Shaping a nanobody against a plasmid stabilization protein

The target is a plasmid stabilization protein from Chryseobacterium, or possibly one domain of it. The binding site is a mainly helical surface with an adjoining strand, where acidic side chains lie among hydrophobic ones.

Target sequence: MRIIFSEIASRSYEDIIEFLSRNWTEKEISLFIDEAEKVAEKLKKGKFNLYQKYSHNVRSALIGKKHVRMFFRKESEDLIKVLLFFDMRQDPQKLLDLLS

The binder is a nanobody of 125 residues, with binding loops CDR1, CDR2 and CDR3.

Starting sequence: QVQLVESGGGVVQTGDSLMLSCTVSGHSSSTFSIGWFRQTPRKQREFVAAIALMTDETIYGNSVKGRFTVSRDNAKNMVYLRMNSLKPEDTAVYFCAVSPYVSRRLLRPEYYSYWGQGTQVTVSS

Folding the sequences together gives this model.
Amino acid sequence: MRIIFSEIASRSYEDIIEFLSRNWTEKEISLFIDEAEKVAEKLKKGKFNLYQKYSHNVRSALIGKKHVRMFFRKESEDLIKVLLFFDMRQDPQKLLDLLS
Amino acid sequence: QVQLVESGGGVVQTGDSLMLSCTVSGHSSSTFSIGWFRQTPRKQREFVAAIALMTDETIYGNSVKGRFTVSRDNAKNMVYLRMNSLKPEDTAVYFCAVSPYVSRRLLRPEYYSYWGQGTQVTVSS
């Protein structure tokens, strides 16, 4: 199982890292990265169905303790695309717009 | 603490190939990106190549694209830089470094958190 990032996923991931680097410690940055990696490793092993369903072929995982969810879509039998990292405390309409 | 050790540098001839290794040890996440930079006297560090460990996506500097390849071995916590068709202008100290970023920020050295001590590559005419 291969993983790719959409452009939006890369941008949202880096925006969260930048926010954490300005407002939180290196330990909290490492925790966020470690949690995202754990999800990615399970997805590489084909564990897509373990995660909370968002829509037909889109699932999400909670990352760390900062209310960020990682959204991903199964594109084929051996490819998963990460769509977005989103802080769920934001306006839910933003989430719908970014995943549309 | 993350520690990086480069190896594989040396003296070679124009047109030769060489492979550098970067061993990453200590506490780290496999979502780190690893980049290669090089430096000659009187110049700032130049971006060479990077790999995002979560996706295996790679980025190359324009001066090395098509000649250099970055790859990794997860089982050994190692990242490699294979350098083909070496030229005298590739002579430099080569550094590996880790970053929490995954795309265009990897081009700039200020987005890297930990650096190795470097390994010398010298390409003779």
């Amino acid at each position: 199982m291969r993983i790719i990032f959409s452009e939006i996923a890369s941008r949202s991931y880096e925006d969260i890292i930048e926010f954490l680097s300005r407002n939180w410690t290196e330990k909290e940055i490492s925790l966020f990265i470690d949690e995202a990696e754990k999800v990615a490793e399970k997805l590489k092993k084909g564990k897509f169905n373990l995660y909370q369903k968002y829509s037909h072929n889109v699932r999400s995982a909670l990352i760390g303790k900062k209310h960020v969810r990682m959204f991903f879509r199964k594109e084929s039998e051996d490819l998963i695309k990460v769509l977005l990292f989103f802080d769920m405390r934001q306006d839910p309409q933003k989430l719908l717009d970014l995943l549309s | 603490q993350v520690q990086l050790v480069e190896s594989g540098g040396g003296v070679v001839q124009t047109g030769d190939s060489l492979m550098l290794s970067c061993t990453v040890s200590g506490h780290s996440s496999s979502t780190f990106s690893i980049g290669w930079f090089r430096q000659t006297p009187r110049k700032q560090r130049e971006f060479v190549a990077a790999i995002a460990l979560m996706t295996d996506e790679t980025i190359y500097g324009n001066s090395v694209k098509g000649r250099f390849t970055v790859s990794r071995d997860n089982a050994k916590n190692m990242v490699y830089l294979r350098m083909n068709s070496l030229k005298p202008e590739d002579t430099a100290v080569y550094f590996c470094a880790v970053s929490p970023y995954v795309s265009r920020r990897l081009l700039r050295p200020e987005y890297y958190s930990y650096w190795g001590q470097g390994t010398q590559v010298t390409v003779s005419s």

Residues are numbered sequentially along each chain, not by an antibody scheme. All structures and effects on binding are computed, so they are plausible estimates rather than measurements. Each variant carries mutations in the binder and is compared with the template, the best design up to that point.

The first variant changes S to V at position 103 and Y to I at position 114, both in CDR3. S103 hydrogen-bonds to target E14, and Y114 to target E26. Once these mutations are introduced, the predicted interaction weakens. The binder has no reliable placement. Both positions lose a hydroxyl that can pair with glutamate, and either loss could be responsible.

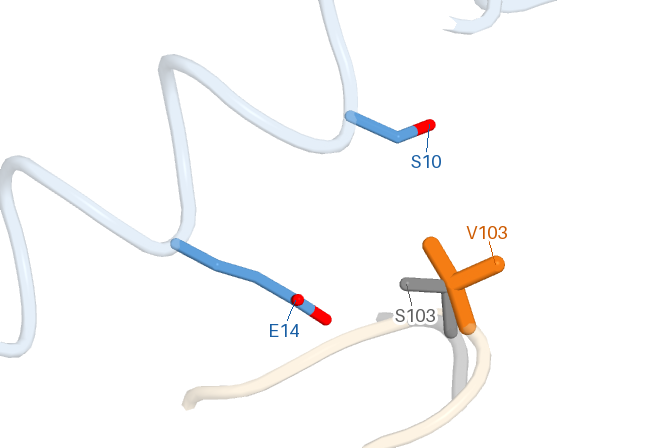
S to V at position 103 near target S10 and E14, with the old side chain gray, the new one orange and target residues blue. In every panel, a dashed line is a polar contact in that particular model; the text counts only contacts that most of the models share.

Another CDR3 variant changes P to D at position 100 and R to Y at position 105. P100 rests on target I17 and makes a backbone hydrogen bond to Y13, while R105 forms a salt bridge with target E18. After these changes, the binder is predicted to bind more loosely. Its pose is uncertain. Adding a negative charge and removing a positive one probably suits this acidic surface poorly.

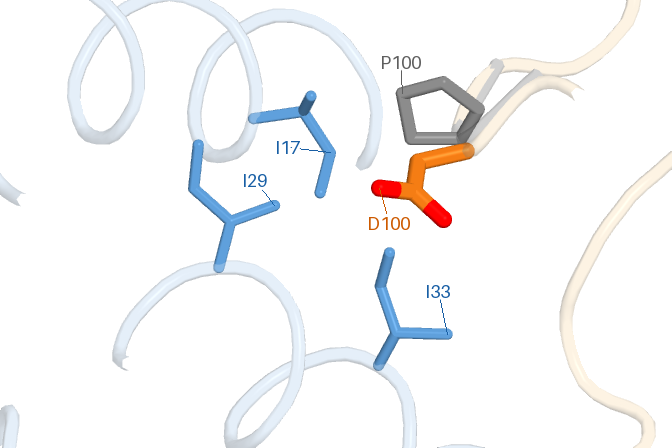
P to D at position 100, laid onto the earlier design's pose, with target I17, I29 and I33.

In CDR1, S to Y at position 30 is paired with T to I at position 31. Both original residues touch target E37, and T31 also lies against I33 and hydrogen-bonds to its backbone. Carrying these mutations, the binder is about level with the template in predicted binding. Y30 reaches target I29 and hydrogen-bonds to E26, but binder Y114 loses its bond to E26, and I31 only grazes the target. Gains and losses may cancel.

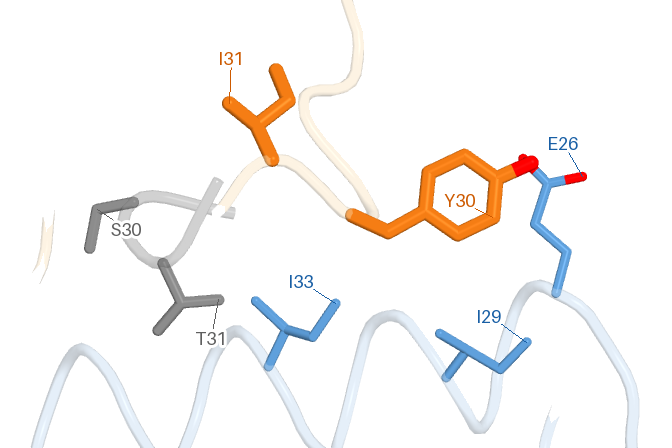
S to Y at position 30 and T to I at position 31, with target E26, I29 and I33 and the old binder laid onto the new pose.

Next come S to N at position 28 and Y to F at position 101. S28 has no persistent contact, while Y101 lies against target E14 and I17. Our model estimates that the pair leaves binding essentially unchanged. N28 adds a hydrogen bond to target S30 without evident benefit. F101 keeps the tyrosine's contacts, suggesting that the hydroxyl is dispensable.

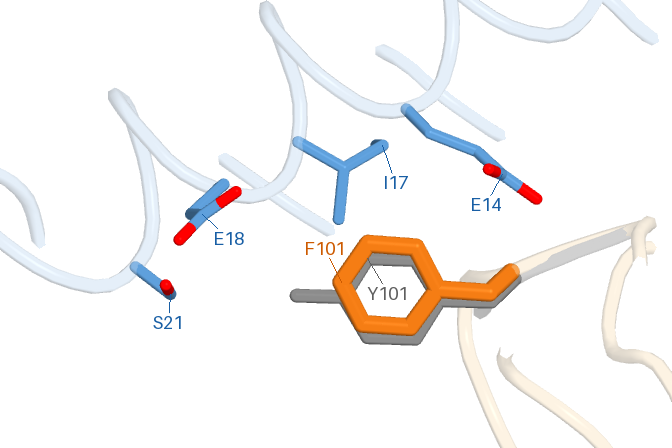
Y to F at position 101, with target E14, I17, E18 and S21.

A single mutation, S to G at position 103, alters the residue that hydrogen-bonds to target E14 through both side chain and backbone. The prediction is a worse binder. No dependable pose emerges. Glycine, like the earlier valine, lacks the hydroxyl, and it may also make the loop more flexible.

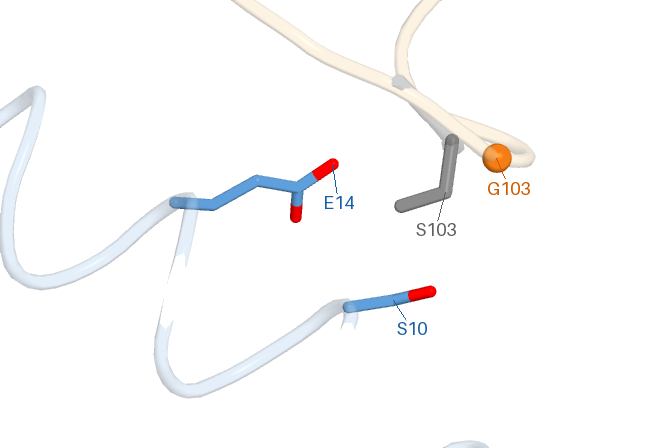
S to G at position 103, with target S10 and E14.

The next variant changes S to R at position 30 and T to S at position 31, where the template meets target I33 and E37. Once these are introduced, the predicted interaction strengthens greatly, and the variant becomes the template. R30 stays against target E37 and forms a salt bridge with E41, while S31 hydrogen-bonds to target D34. In CDR2, L53 gains contact with target I33, and M54 with Y13 and E37. Charge complementarity and closer packing plausibly both help, though this variant cannot apportion the credit.

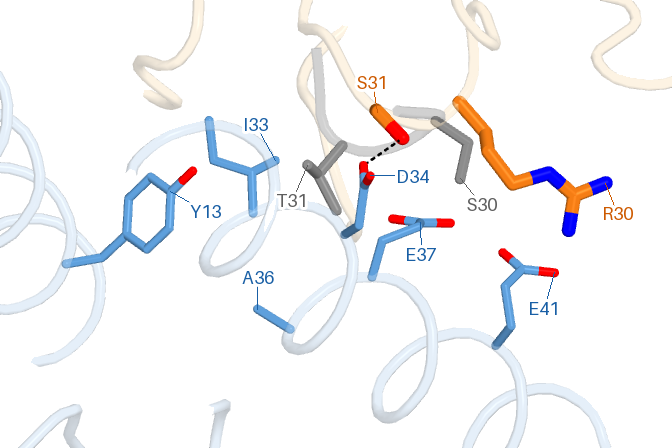
S to R at position 30 and T to S at position 31, with target Y13, I33, D34, A36, E37 and E41.

S to N at position 31 is then combined with M to L at position 54. S31 bonds to target D34, and M54 fills a largely hydrophobic patch formed by target F5, Y13, A36, E37, A40 and F85. After these mutations, the binder is expected to bind much as before. N31 only brushes the target. L54 loses A40 and F85 but covers the rest, which may be enough.

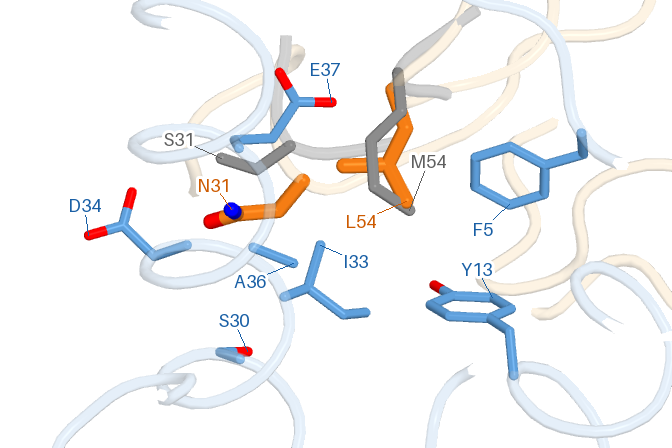
M to L at position 54 and S to N at position 31, with target F5, Y13, I33, D34, A36 and E37.

The following variant changes F to Y at position 32 and P to F at position 100. F32 has no lasting contact in this template, and P100 touches target I17 and Y13. Carrying both, the binder is improved in predicted binding and becomes the template. F100 keeps the backbone bond to target Y13 and spreads over E26, I29 and I33, while Y32 hardly reaches target S30. Binder H27 gains a hydrogen bond to target D34. The added packing at position 100 is a plausible cause, although neither mutation is tested alone.

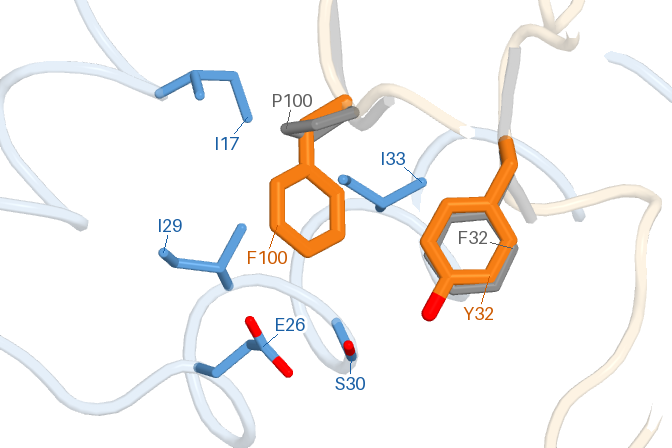
P to F at position 100 and F to Y at position 32, with target I17, E26, I29, S30 and I33.

M to F at position 54 replaces the flexible side chain in the patch around target F5 and Y13. Our model estimates that this boosts binding, and the mutation joins the template. F54 keeps most of the methionine's contacts and its backbone hydrogen bond to target K44. Since it gains no partners, the benefit probably comes from fit, with a rigid ring settling among aromatic and small residues.

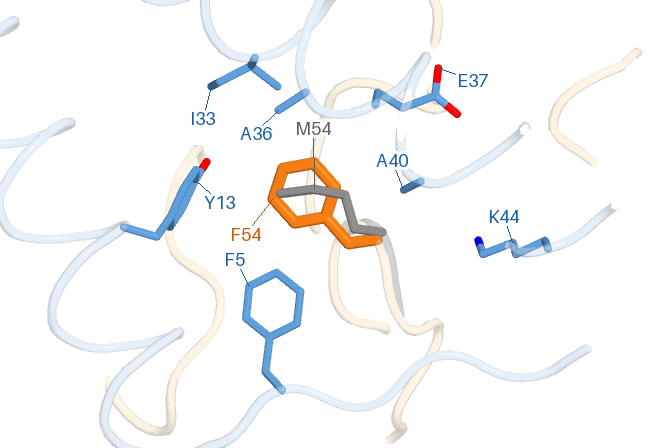
M to F at position 54, with target F5, Y13, I33, A36, E37, A40 and K44.

E to Y at position 57 comes together with R to K at position 105. E57, in CDR2, has no stable contact, while R105 now forms salt bridges with target E14 and E18. The computed result is a far worse binder. Its placement is unresolved. Lysine keeps the charge but may span the glutamates less well than arginine, and the loss of E57 could equally be responsible.

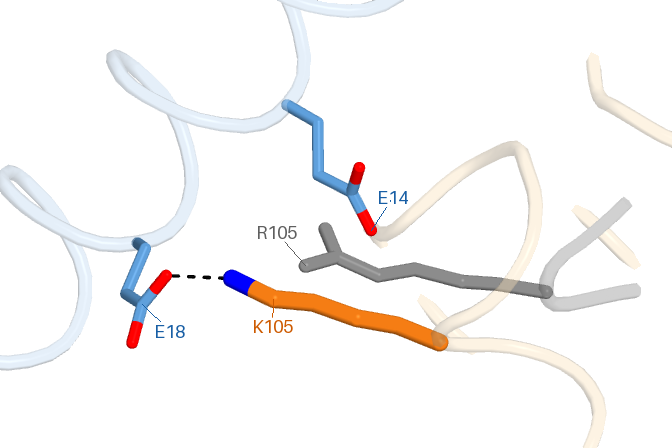
R to K at position 105, with target E14 and E18.

F to R at position 100 replaces the ring lying on target E26, I29 and I33. Once it is introduced, the predicted interaction persists largely unaltered. R100 still lies along both isoleucines, forms a salt bridge with target E26 and hydrogen-bonds to target S30. However, binder Y114 loses E26 and Y101 loses I17, so the new bonds may merely replace old contacts.

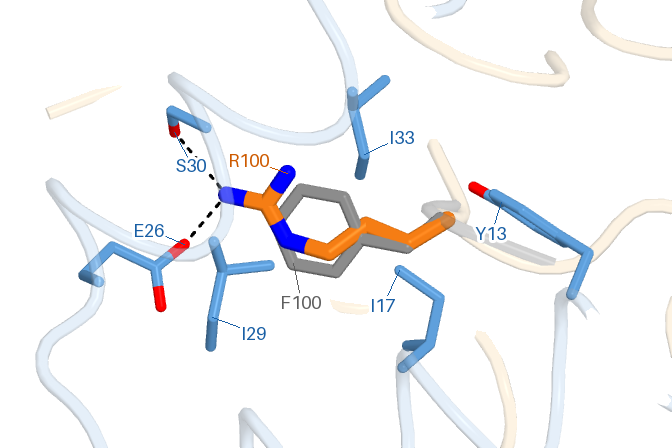
F to R at position 100, with target Y13, I17, E26, I29, S30 and I33.

F to W at position 54 enlarges the ring set against target F5, Y13, A36, E37 and A40. After this mutation, the binder is predicted to bind more loosely. W54 keeps those contacts and even hydrogen-bonds to target E37, but binder L53 loses target I33, and binder D56 loses a salt bridge with target K44. The larger ring may displace its neighbors in the loop.

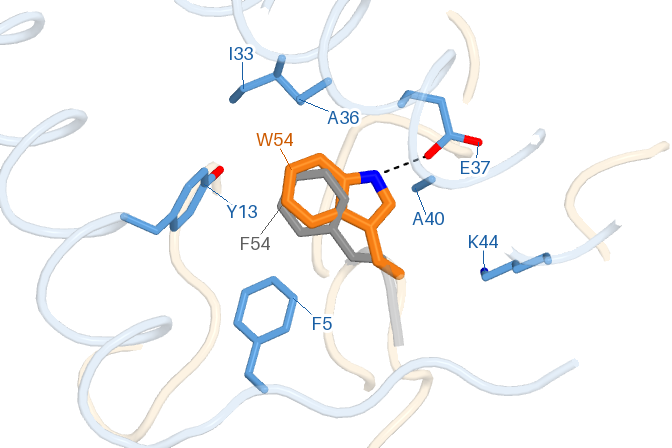
F to W at position 54, with target F5, Y13, I33, A36, E37, A40 and K44.

E to Q at position 57 neutralizes a residue with no regular target partner. Carrying it, the binder is severely impaired in predicted binding relative to the template. Q57 has no regular partner either, so the contacts do not explain the result. Both variants lacking E57 fare badly, which could reflect a role in loop shape or longer-range electrostatics.

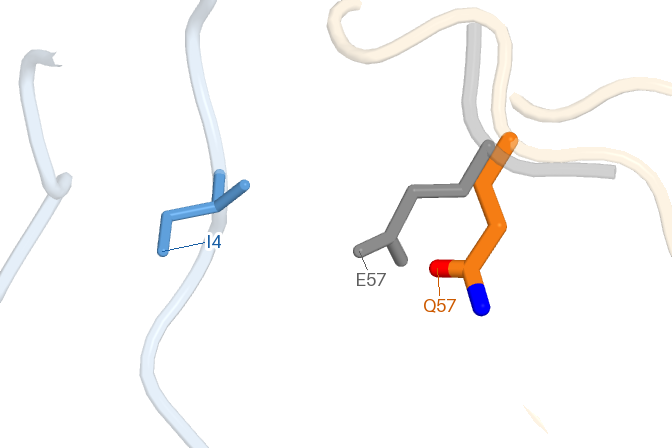
E to Q at position 57, with target I4.

Y to L at position 101 replaces a ring that now touches target E14, I17 and E18. Our model estimates little change in binding. L101 retains E14 and I17, although binder H27 loses its bond to target D34. Together with the earlier phenylalanine, this suggests that hydrophobic bulk is sufficient here.

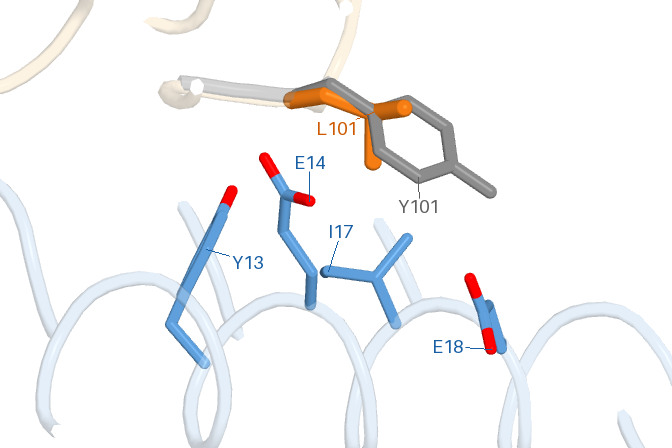
Y to L at position 101, with target Y13, E14, I17 and E18.

Another variant changes F to N at position 54 and Y to D at position 101, whose rings cover the areas around target F5 and I17, respectively. The prediction is a much worse binder. No trustworthy pose is found. Both mutations give up hydrophobic packing, and D101 would face target E14 and E18, so either could account for the decline.

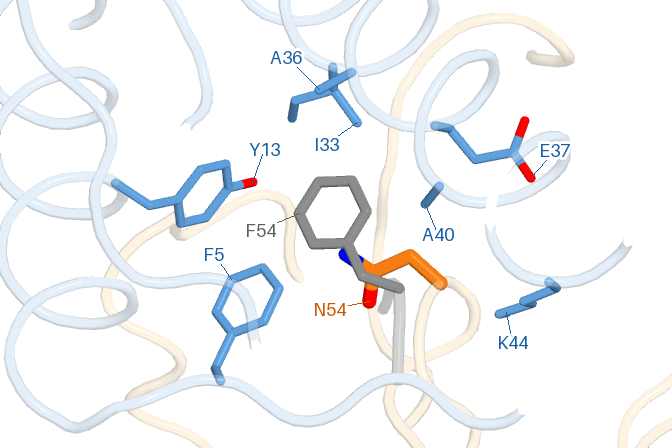
F to N at position 54, laid onto the earlier design's pose, with target F5, Y13, I33, A36, E37, A40 and K44.

L to I at position 53 reshapes the side chain resting on target I33. Once it is introduced, the modelled interaction weakens. I53 makes only marginal contact with target Y13 and I33. Isoleucine branches closer to the backbone and probably cannot reproduce the leucine's fit.

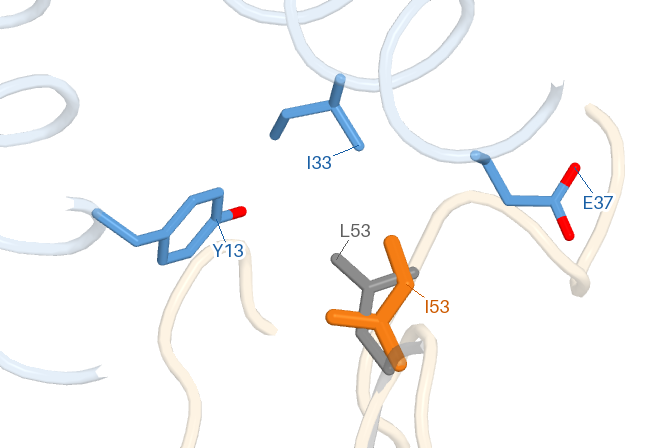
L to I at position 53, with target Y13, I33 and E37.

S to T at position 31 restores the starting residue in place of the serine bonded to target D34. After this reversion, the binder is expected to bind about as before. T31 packs against target I33 and D34, while binder R30 gains a salt bridge with D34. This hints that R30 supplied more of the earlier gain than S31, although the template has since changed.

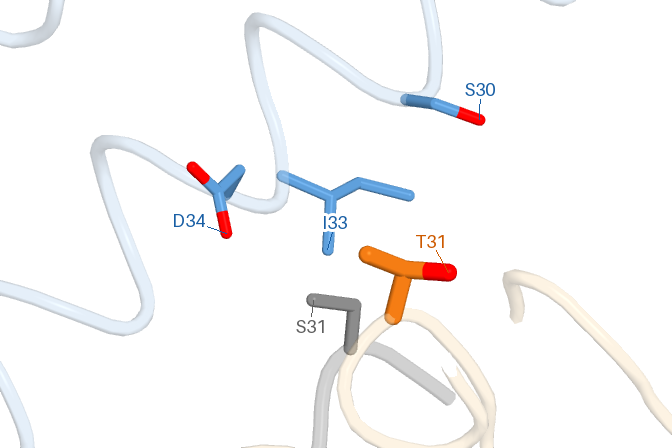
S to T at position 31, with target S30, I33 and D34.

S to N at position 31, now on its own, replaces the same partner of target D34. Carrying it, the binder is essentially unchanged from the template in predicted binding. N31 lies against target I33 and D34 without the hydrogen bond, which suggests that the bond is not essential.

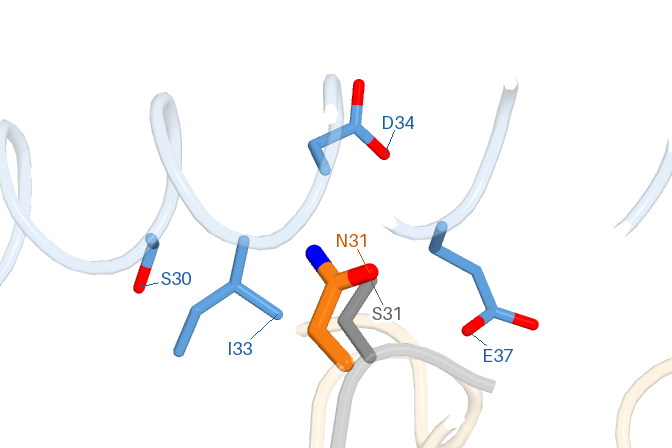
S to N at position 31, with target S30, I33, D34 and E37.

The best design overall is the template carrying R30, S31, Y32, F54 and F100. It has a confidently modelled interface and is predicted to bind far better than the starting design.

Final sequence: QVQLVESGGGVVQTGDSLMLSCTVSGHSSRSYSIGWFRQTPRKQREFVAAIALFTDETIYGNSVKGRFTVSRDNAKNMVYLRMNSLKPEDTAVYFCAVSFYVSRRLLRPEYYSYWGQGTQVTVSS

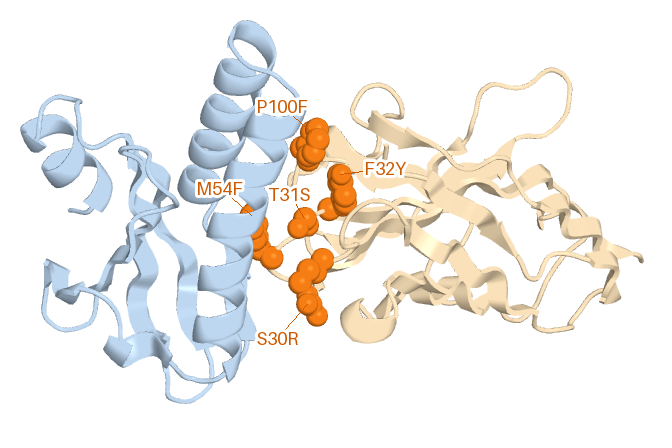
The whole final complex, with the target pale blue, the binder pale orange and side chains that differ from the start as orange spheres.

For this target, the predictions favor well-fitted hydrophobic side chains bordered by partners for its acidic residues. Binder position 54 does best with phenylalanine against target F5, Y13, A36 and A40, and position 53 with leucine against target I33. Position 100 accepts phenylalanine or arginine across target I29 and I33. Position 101 tolerates tyrosine, phenylalanine or leucine over target I17, and position 31 serine, threonine or asparagine. Binder T55 and V102 also pack near target F5 but remain untested.

Among polar residues, the predictions favor binder R30 near target E37, S103 at target E14, and E57 despite its lack of direct contact. Binder R105 at target E14 and E18 and Y114 at target E26 are sensible to keep, though each is changed only in a pair. The changes to avoid are tryptophan at 54, isoleucine at 53, and loss of S103 or E57. On the weaker evidence of paired mutations, the predictions also disfavor asparagine at 54 and aspartate at 100 or 101.